User: The target is a fungal cyclin-dependent kinases regulatory subunit.

Target sequence: MHAFILLLEIFGGKVDPGTMSHVPITQRKQLQNDILEYRDSIVYSDKYTDDYFEYRHVILPKPLAKYVLTDRLMTDEEWRGIGIQQSLGWEHYMIHAPEPHVIMFRREKNYTEKYLMMRKGKQTINVQ

Starting minibinder: MTDEERAEEVVEEYFARRFPDKAGKYRVLVSAVQPATAVSYLAKFIPNGVDEKDPDLAIYFVVQLHKGEWRVYEAR

Folding the sequences together gives this model.
């Protein structure tokens, strides 16, 4: 599906593809192909909250799960680089060792409202 | 009853109502999710007879105790 990329090119939007720097050079071509084939198989949970944060988990299909870091948290660029597409402000905040392919995210409550308000005087770019 | 045992009970009842055609054909594994400030568990439903480490056949939920109420969140 090229519609998302084409719309961004037409309207001058940005897509943050992340980085593959955490992936061995010999595997990066395969990762690019796996993202193209399996990114629509990534499952994004509904959000859940506590007093301070909203949370979401993302379930990677097996072909993408092999690129997950198990010894440290991923940066924003790193988890975007394995195909996860979601809006700004989400941080990988814990590794759930029993299920390392289930990536646990959190974000400050009302981040989306704060982000949109800060950008109100500039052209708004909506990123999921 | 512990929070973990209660979470397991809650999600099993939810799963049976949500997927009546799968009731009795799956087993559940529950594990605590930390460091969330609310009591939370990841529930993993695995078809009977399938290796618990095979992620492709599992169905996942988060079960959270939020302000005295148990809530179930799907990842679908």
């Amino acid at each position: 599906m090229h519609a998302f990329i084409l719309l961004l090119e037409i309207f001058g939007g940005k897509v943050d593809p992340g980085t593959m720097s955490h992936v061995p050079i010999t595997q990066r071509k395969q990762l690019q192909n796996d993202i193209l084939e399996y990114r629509d198989s990534i499952v994004y949970s509904d959000k859940y909250t506590d007093d301070y944060f909203e949370y979401r988990h993302v379930i990677l299909p097996k072909p993408l799960a092999k690129y997950v870091l198990t010894d440290r948290l991923m940066t924003d660029e790193e988890w975007r680089g394995i195909g996860i597409q979601q809006s700004l402000g989400w941080e990988h905040y814990m590794i759930h060792a029993p299920e390392p392919h289930v990536i646990m995210f959190r974000r400050e409550k009302n981040y989306t409202e704060k982000y949109l308000m800060m950008r109100k005087g500039k052209q708004t770019i909506n990123v999921q | 009853m512990t929070d973990e045992e209660r979470a397991e009970e809650v999600v099993e009842e939810y799963f049976a109502r949500r997927f009546p055609d799968k009731a009795g054909k799956y087993r559940v594994l529950v594990s605590a999710v930390q460091p969330a400030t609310a009591v939370s568990y990841l529930a993993k439903f695995i078809p009977n007879g399938v290796d618990e480490k095979d992620p492709d056949l599992a169905i996942y939920f988060v079960v959270q105790l939020h302000k005295g109420e148990w809530r179930v969140y799907e990842a679908r």

Advisor: All structures and binding effects discussed here come from computational prediction, not from measurement.

User: What does P55W do? The binder's P55 sits in a loop and rests against the target's H101.

Advisor: Computed binding goes up sharply, and this mutant becomes the baseline. W55 keeps the H101 contact, reaches the target's K62 and A65, and hydrogen-bonds to the backbone of its L60. The large indole probably covers surface that proline cannot reach, while its NH supplies a donor that proline lacks.

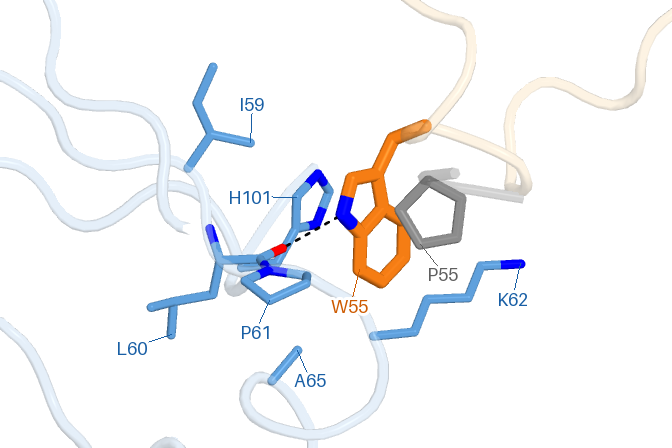
P55W is shown near the target's L60, K62, A65 and H101, with the old side chain gray, the new one orange and target residues blue. These views use one predicted model apiece and draw its polar contacts as dashes; the description keeps to bonds found in a majority of the models.

User: How about P35W+D54Y+W55D+A75H? On the target, P35 touches Y93 and M94, D54 forms a salt bridge with K62, W55 has the contacts just described, and A75 meets S45.

Advisor: This mutant falls far behind in the prediction, with no reliable binding arrangement to inspect. Removing both the tryptophan and the salt bridge is a plausible cause, but the substitutions cannot be judged separately.

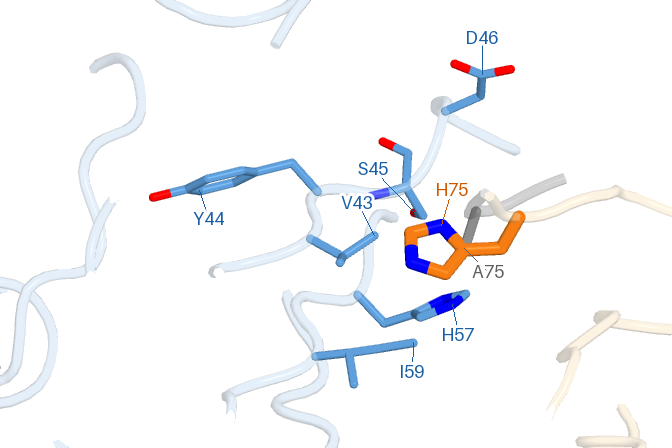
A75H is shown with the target's S45, D46 and H57.

User: And S31H+Q34W+T37R+E74Y? S31 hydrogen-bonds to the target's H96, Q34 grazes its M94, T37 hydrogen-bonds to its D50 and Y55, and E74 pairs backbones with its D46.

Advisor: It is a poorer predicted binder. H31 lies against the target's H96 and P98, and R37 against its Y52 and F53, while W34 and Y74 make only marginal contact. The hydrogen bonds at 31, 37 and 74 disappear, which suggests that added bulk does not compensate for them.

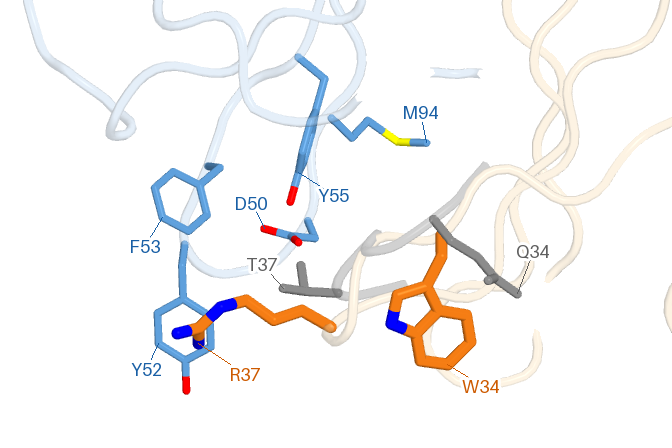
T37R and Q34W appear beside the target's D50, Y52, F53, Y55 and M94.

User: What happens with Y73F? The binder's Y73, on its fourth strand, leans on the target's Y48.

Advisor: Computed binding is essentially unchanged, so the baseline stays. F73 makes the same contact, implying that the ring does the work and the hydroxyl is dispensable.

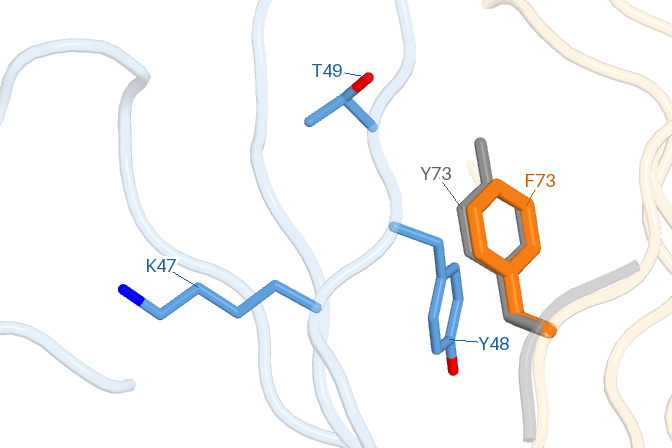
Y73F is drawn next to the target's Y48.

User: What about the same swap on the third strand, Y60F? Y60 touches the target's I59, E99 and V102 and hydrogen-bonds to E99 and H101.

Advisor: That is predicted to impair binding. F60 retains only the I59 contact, and a little new packing by neighboring binder residues does not make up for the loss. This hydroxyl has polar partners, and its bonds probably also hold the ring in place.

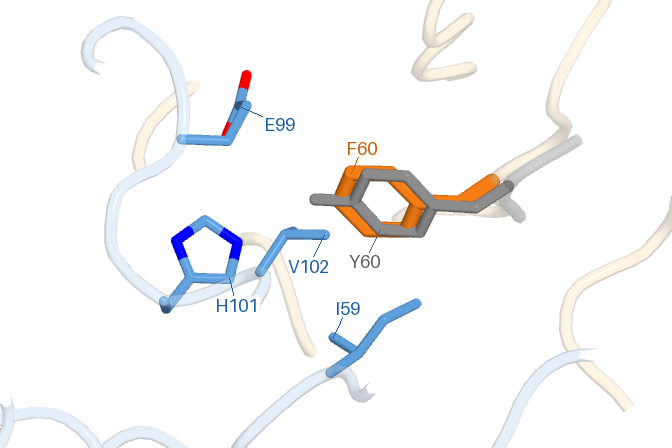
Y60F is shown among the target's I59, E99, H101 and V102.

User: How does A32M+K44E+K53A+E74D fare? A32 skims the target's H96, K44 forms a salt bridge with its E99, K53 makes a backbone hydrogen bond to its K62, and E74 pairs with its D46 backbone.

Advisor: Computed binding drops steeply, and the model cannot place the binder with confidence. K44E would put a negative charge beside the target's E99, so repulsion is a reasonable suspect, though the other substitutions may contribute.

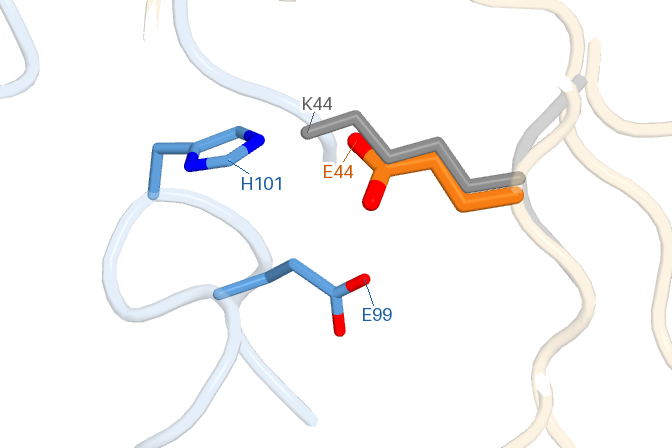
K44E is pictured with the target's E99 and H101.

User: What does H66Y do? The binder's H66, on the third strand, lies against the target's D50.

Advisor: It comes out level in the prediction and is not kept. Y66 preserves that contact and hydrogen-bonds to the target's D51. A bond in such a polar loop may gain little over the bonds to water that it replaces.

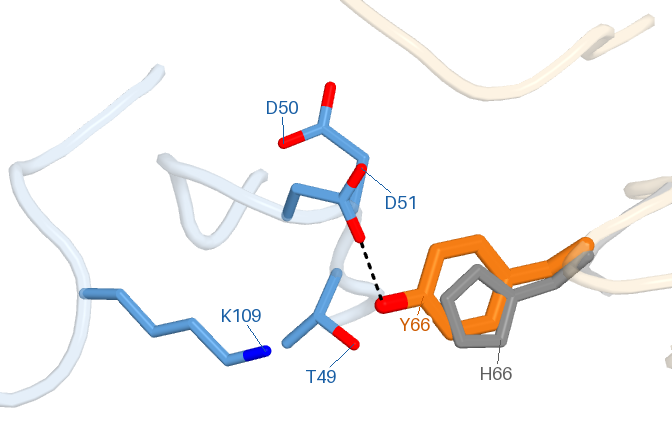
H66Y is shown by the target's T49, D50 and D51.

User: And A32V+V33A+V62I+H66Q? On the target, A32 brushes H96, V33 nestles against M94 and M104, V62 meets Y48, and H66 meets D50.

Advisor: Together they are expected to hurt. V32 gains a backbone hydrogen bond to the target's H96, I62 adds contact with its H57, and Q66 bonds to its T49 backbone. However, A33 hardly reaches the methionines, and the binder's T37 loses its bond to D50. Thinner hydrophobic packing at 33 may be responsible, but that change is not isolated.

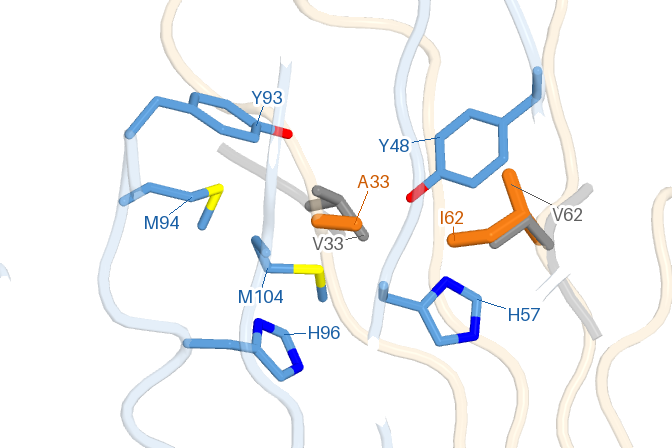
V33A and V62I appear with the target's Y48, H57, M94 and M104.

User: What if that valine, which touches the target's M94 and M104, grows instead, with V33L?

Advisor: Predicted binding holds steady, as does the baseline. L33 keeps M104 and trades M94 for the target's H96. Either medium-sized aliphatic side chain seems to suit this patch.

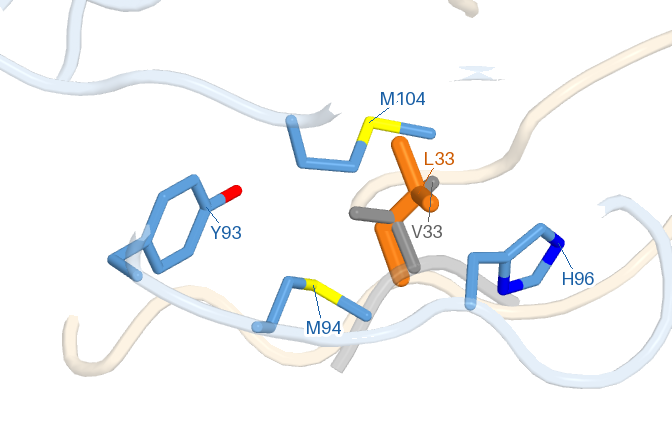
V33L is drawn near the target's M94, H96 and M104.

User: How about S31Q alone? The binder's S31, on its first strand, hydrogen-bonds to the target's H96.

Advisor: The mutant comes out behind in the prediction. Q31 still bonds to H96 and now also lies against it and the target's P98, with further contacts appearing elsewhere. The contacts do not explain the loss, though a longer side chain may simply fit less comfortably.

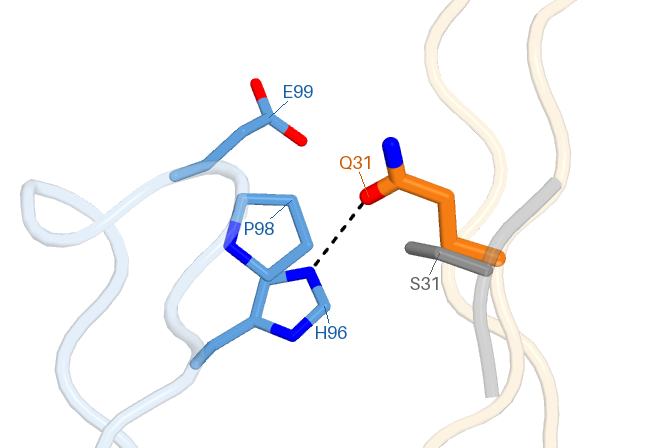
S31Q is shown beside the target's H96, P98 and E99.

User: What does E74D do by itself? The binder's E74 shares a backbone hydrogen bond with the target's D46.

Advisor: There is no appreciable change in computed binding, and it is not adopted. D74 only grazes D46, and the binder's A75 loses touch with the target's S45. These edge contacts appear to matter little, so E74D alone is unlikely to explain the result for A32M+K44E+K53A+E74D.

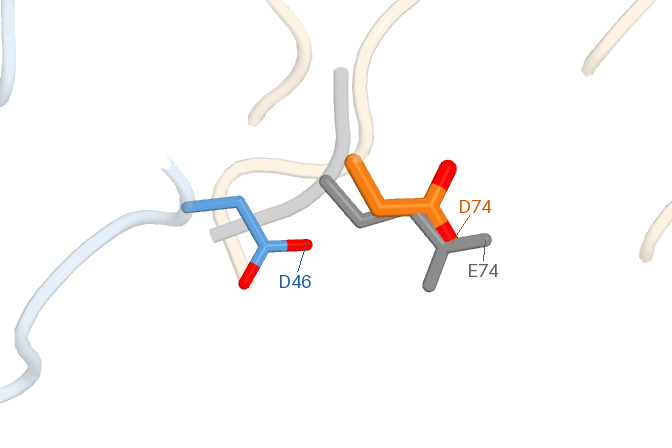
E74D is pictured with the target's D46.

User: And P35A? That loop proline of the binder rests on the target's Y93 and M94.

Advisor: It is a much better predicted binder and becomes the baseline. A35 now touches the target's Y55, while the binder's Q34 takes over at M94 and makes a backbone hydrogen bond to Y93. The binder's T37 shifts a hydrogen bond from D50 to D51, and its Q64 lets go of T49. Replacing the rigid proline with a small residue probably lets the loop settle into a better fit.

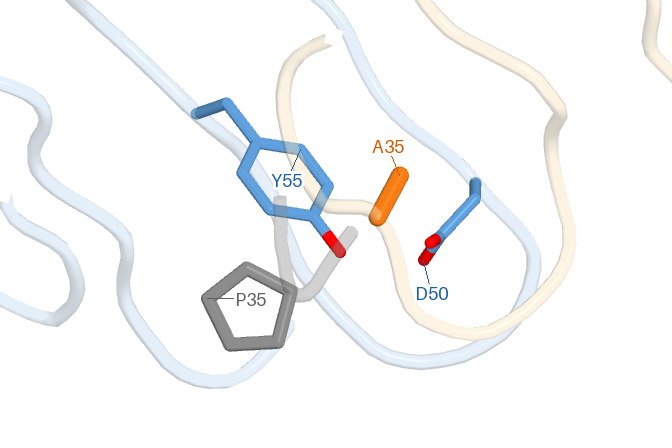
P35A is shown near the target's D50 and Y55, with the old binder laid onto the new pose.

User: What about S31R+W55R+D56E+R76L? S31 bonds to the target's H96, and W55 engages its L60, K62, A65 and H101. D56 skims its P61 and K62, and R76 its V43.

Advisor: Computed binding goes down. R31 touches the target's H96 and P98 without the hydrogen bond, R55 keeps only H101, and E56 and L76 remain peripheral. The binder's K53 and D54 also lose their links to K62. Arginine beside that lysine is probably a poor stand-in for tryptophan, although the change at 31 may share the blame.

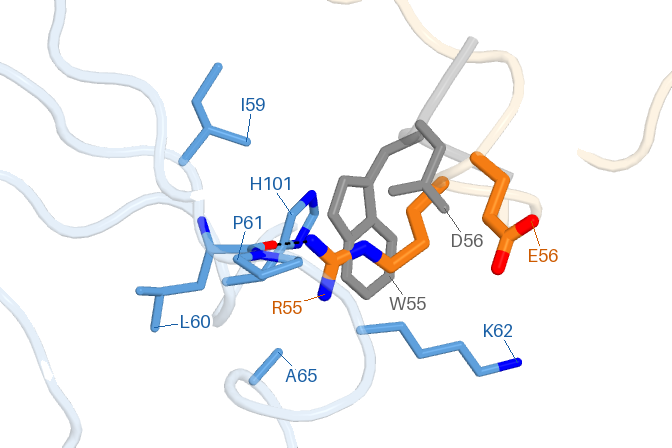
W55R and D56E appear with the target's L60, P61, K62, A65 and H101.

User: How does Q34L+T37H+D56M+V62W do? Q34 engages the target's Y93 and M94, and T37 hydrogen-bonds to its D50 and D51 and touches Y52. D56 brushes its P61 and K62, and V62 meets its Y48.

Advisor: The set is predicted to impair binding severely. M56 gains contact with the target's P61 and W62 with its M104, but L34 and H37 make none of the former hydrogen bonds. The binder's A35 leaves the target's Y55, and A36 loses its backbone bonds to D50 and Y55. The loop seems to be dislodged, whether by its own substitutions or by the bulky W62.

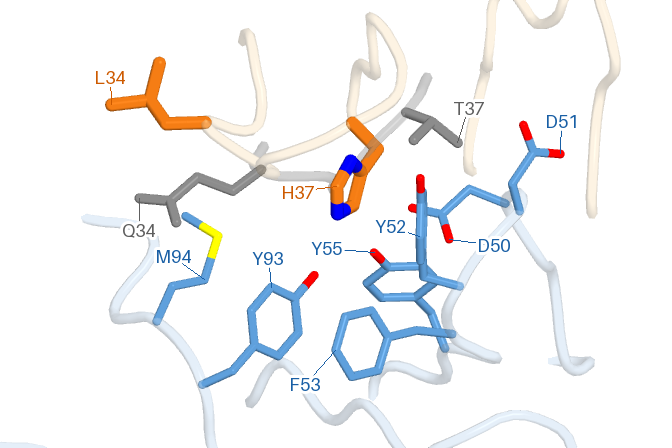
T37H and Q34L are shown with the target's D50, D51, Y52, Y93 and M94.

User: And Q34E+S40N+V62L+Y73F? Q34 has its backbone bond to the target's Y93 and contact with M94, S40 has no consistent partner, and V62 and Y73 both touch the target's Y48.

Advisor: This mutant comes out ahead in the prediction and is the new baseline. E34 and F73 preserve the old contacts, and N40 just reaches Y48. L62 and the binder's L42 now both touch the target's H57, and Q64 regains its bond to T49, though A35 leaves Y55. Fuller packing around H57 may help, but I62 also reached it in a mutant that fell behind, so no single substitution earns the credit.

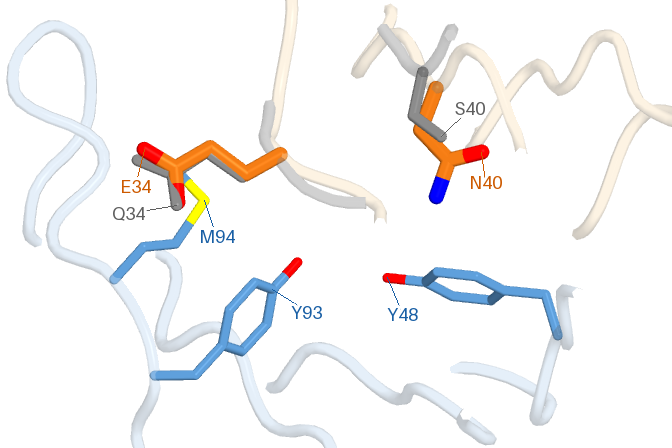
Q34E and S40N are drawn near the target's Y48, Y93 and M94.

User: What does A38V+L42D+K44Y+D56G do? A38 grazes the target's D50, L42 sits against its H57 and V102, K44 pairs with its E99, and D56 skims its P61 and K62.

Advisor: It is a far poorer predicted binder, and no dependable complex emerges. L42D would bury a charge at a hydrophobic contact and K44Y removes a salt bridge, so either or both could be responsible.

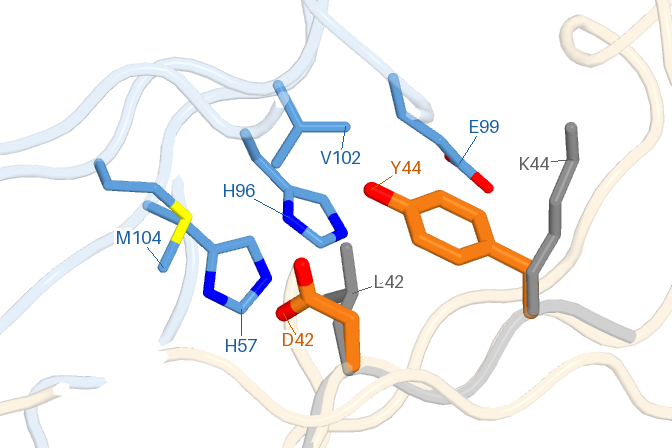
L42D and K44Y are overlaid on the earlier pose, near the target's H57, E99 and V102.

User: Which design is best overall?

Advisor: The one carrying P55W, P35A and Q34E+S40N+V62L+Y73F, which has a confidently modelled interface and is a far better predicted binder than the start.

Its sequence: MTDEERAEEVVEEYFARRFPDKAGKYRVLVSAVEAATAVNYLAKFIPNGVDEKDWDLAIYFLVQLHKGEWRVFEAR

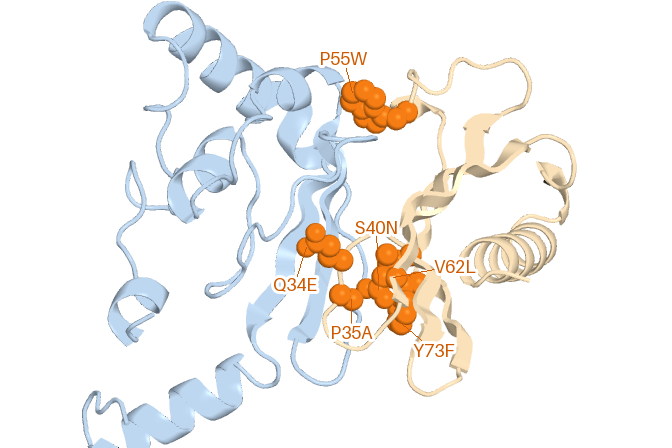
The whole final complex is shown with the target pale blue, the binder pale orange and side chains that differ from the start as orange spheres.

User: What does this target want from a binder?

Advisor: The predictions most clearly favor tryptophan at binder position 55, against the target's L60, K62, A65 and H101, and alanine over proline at 35, apparently freeing the loop to meet the target's D50, D51, Y55 and Y93. They also favor tyrosine at 60, bonding to the target's E99 and H101, and a small serine at 31 beside its H96.

With less direct support, they favor medium aliphatic side chains at 33, 42 and 62 over the target's Y48, H57, M94, V102 and M104, a hydrogen-bonding threonine at 37, and salt bridges from the binder's K44 and D54 to the target's E99 and K62. Positions 66, 73 and 74 tolerate the similar residues tried singly.

They argue against removing the hydroxyl at 60 or enlarging 31. Judging from combined mutants, it is also best to avoid bulk in the loop from 34 to 37, acids at 42 or 44, and charged residues at 55.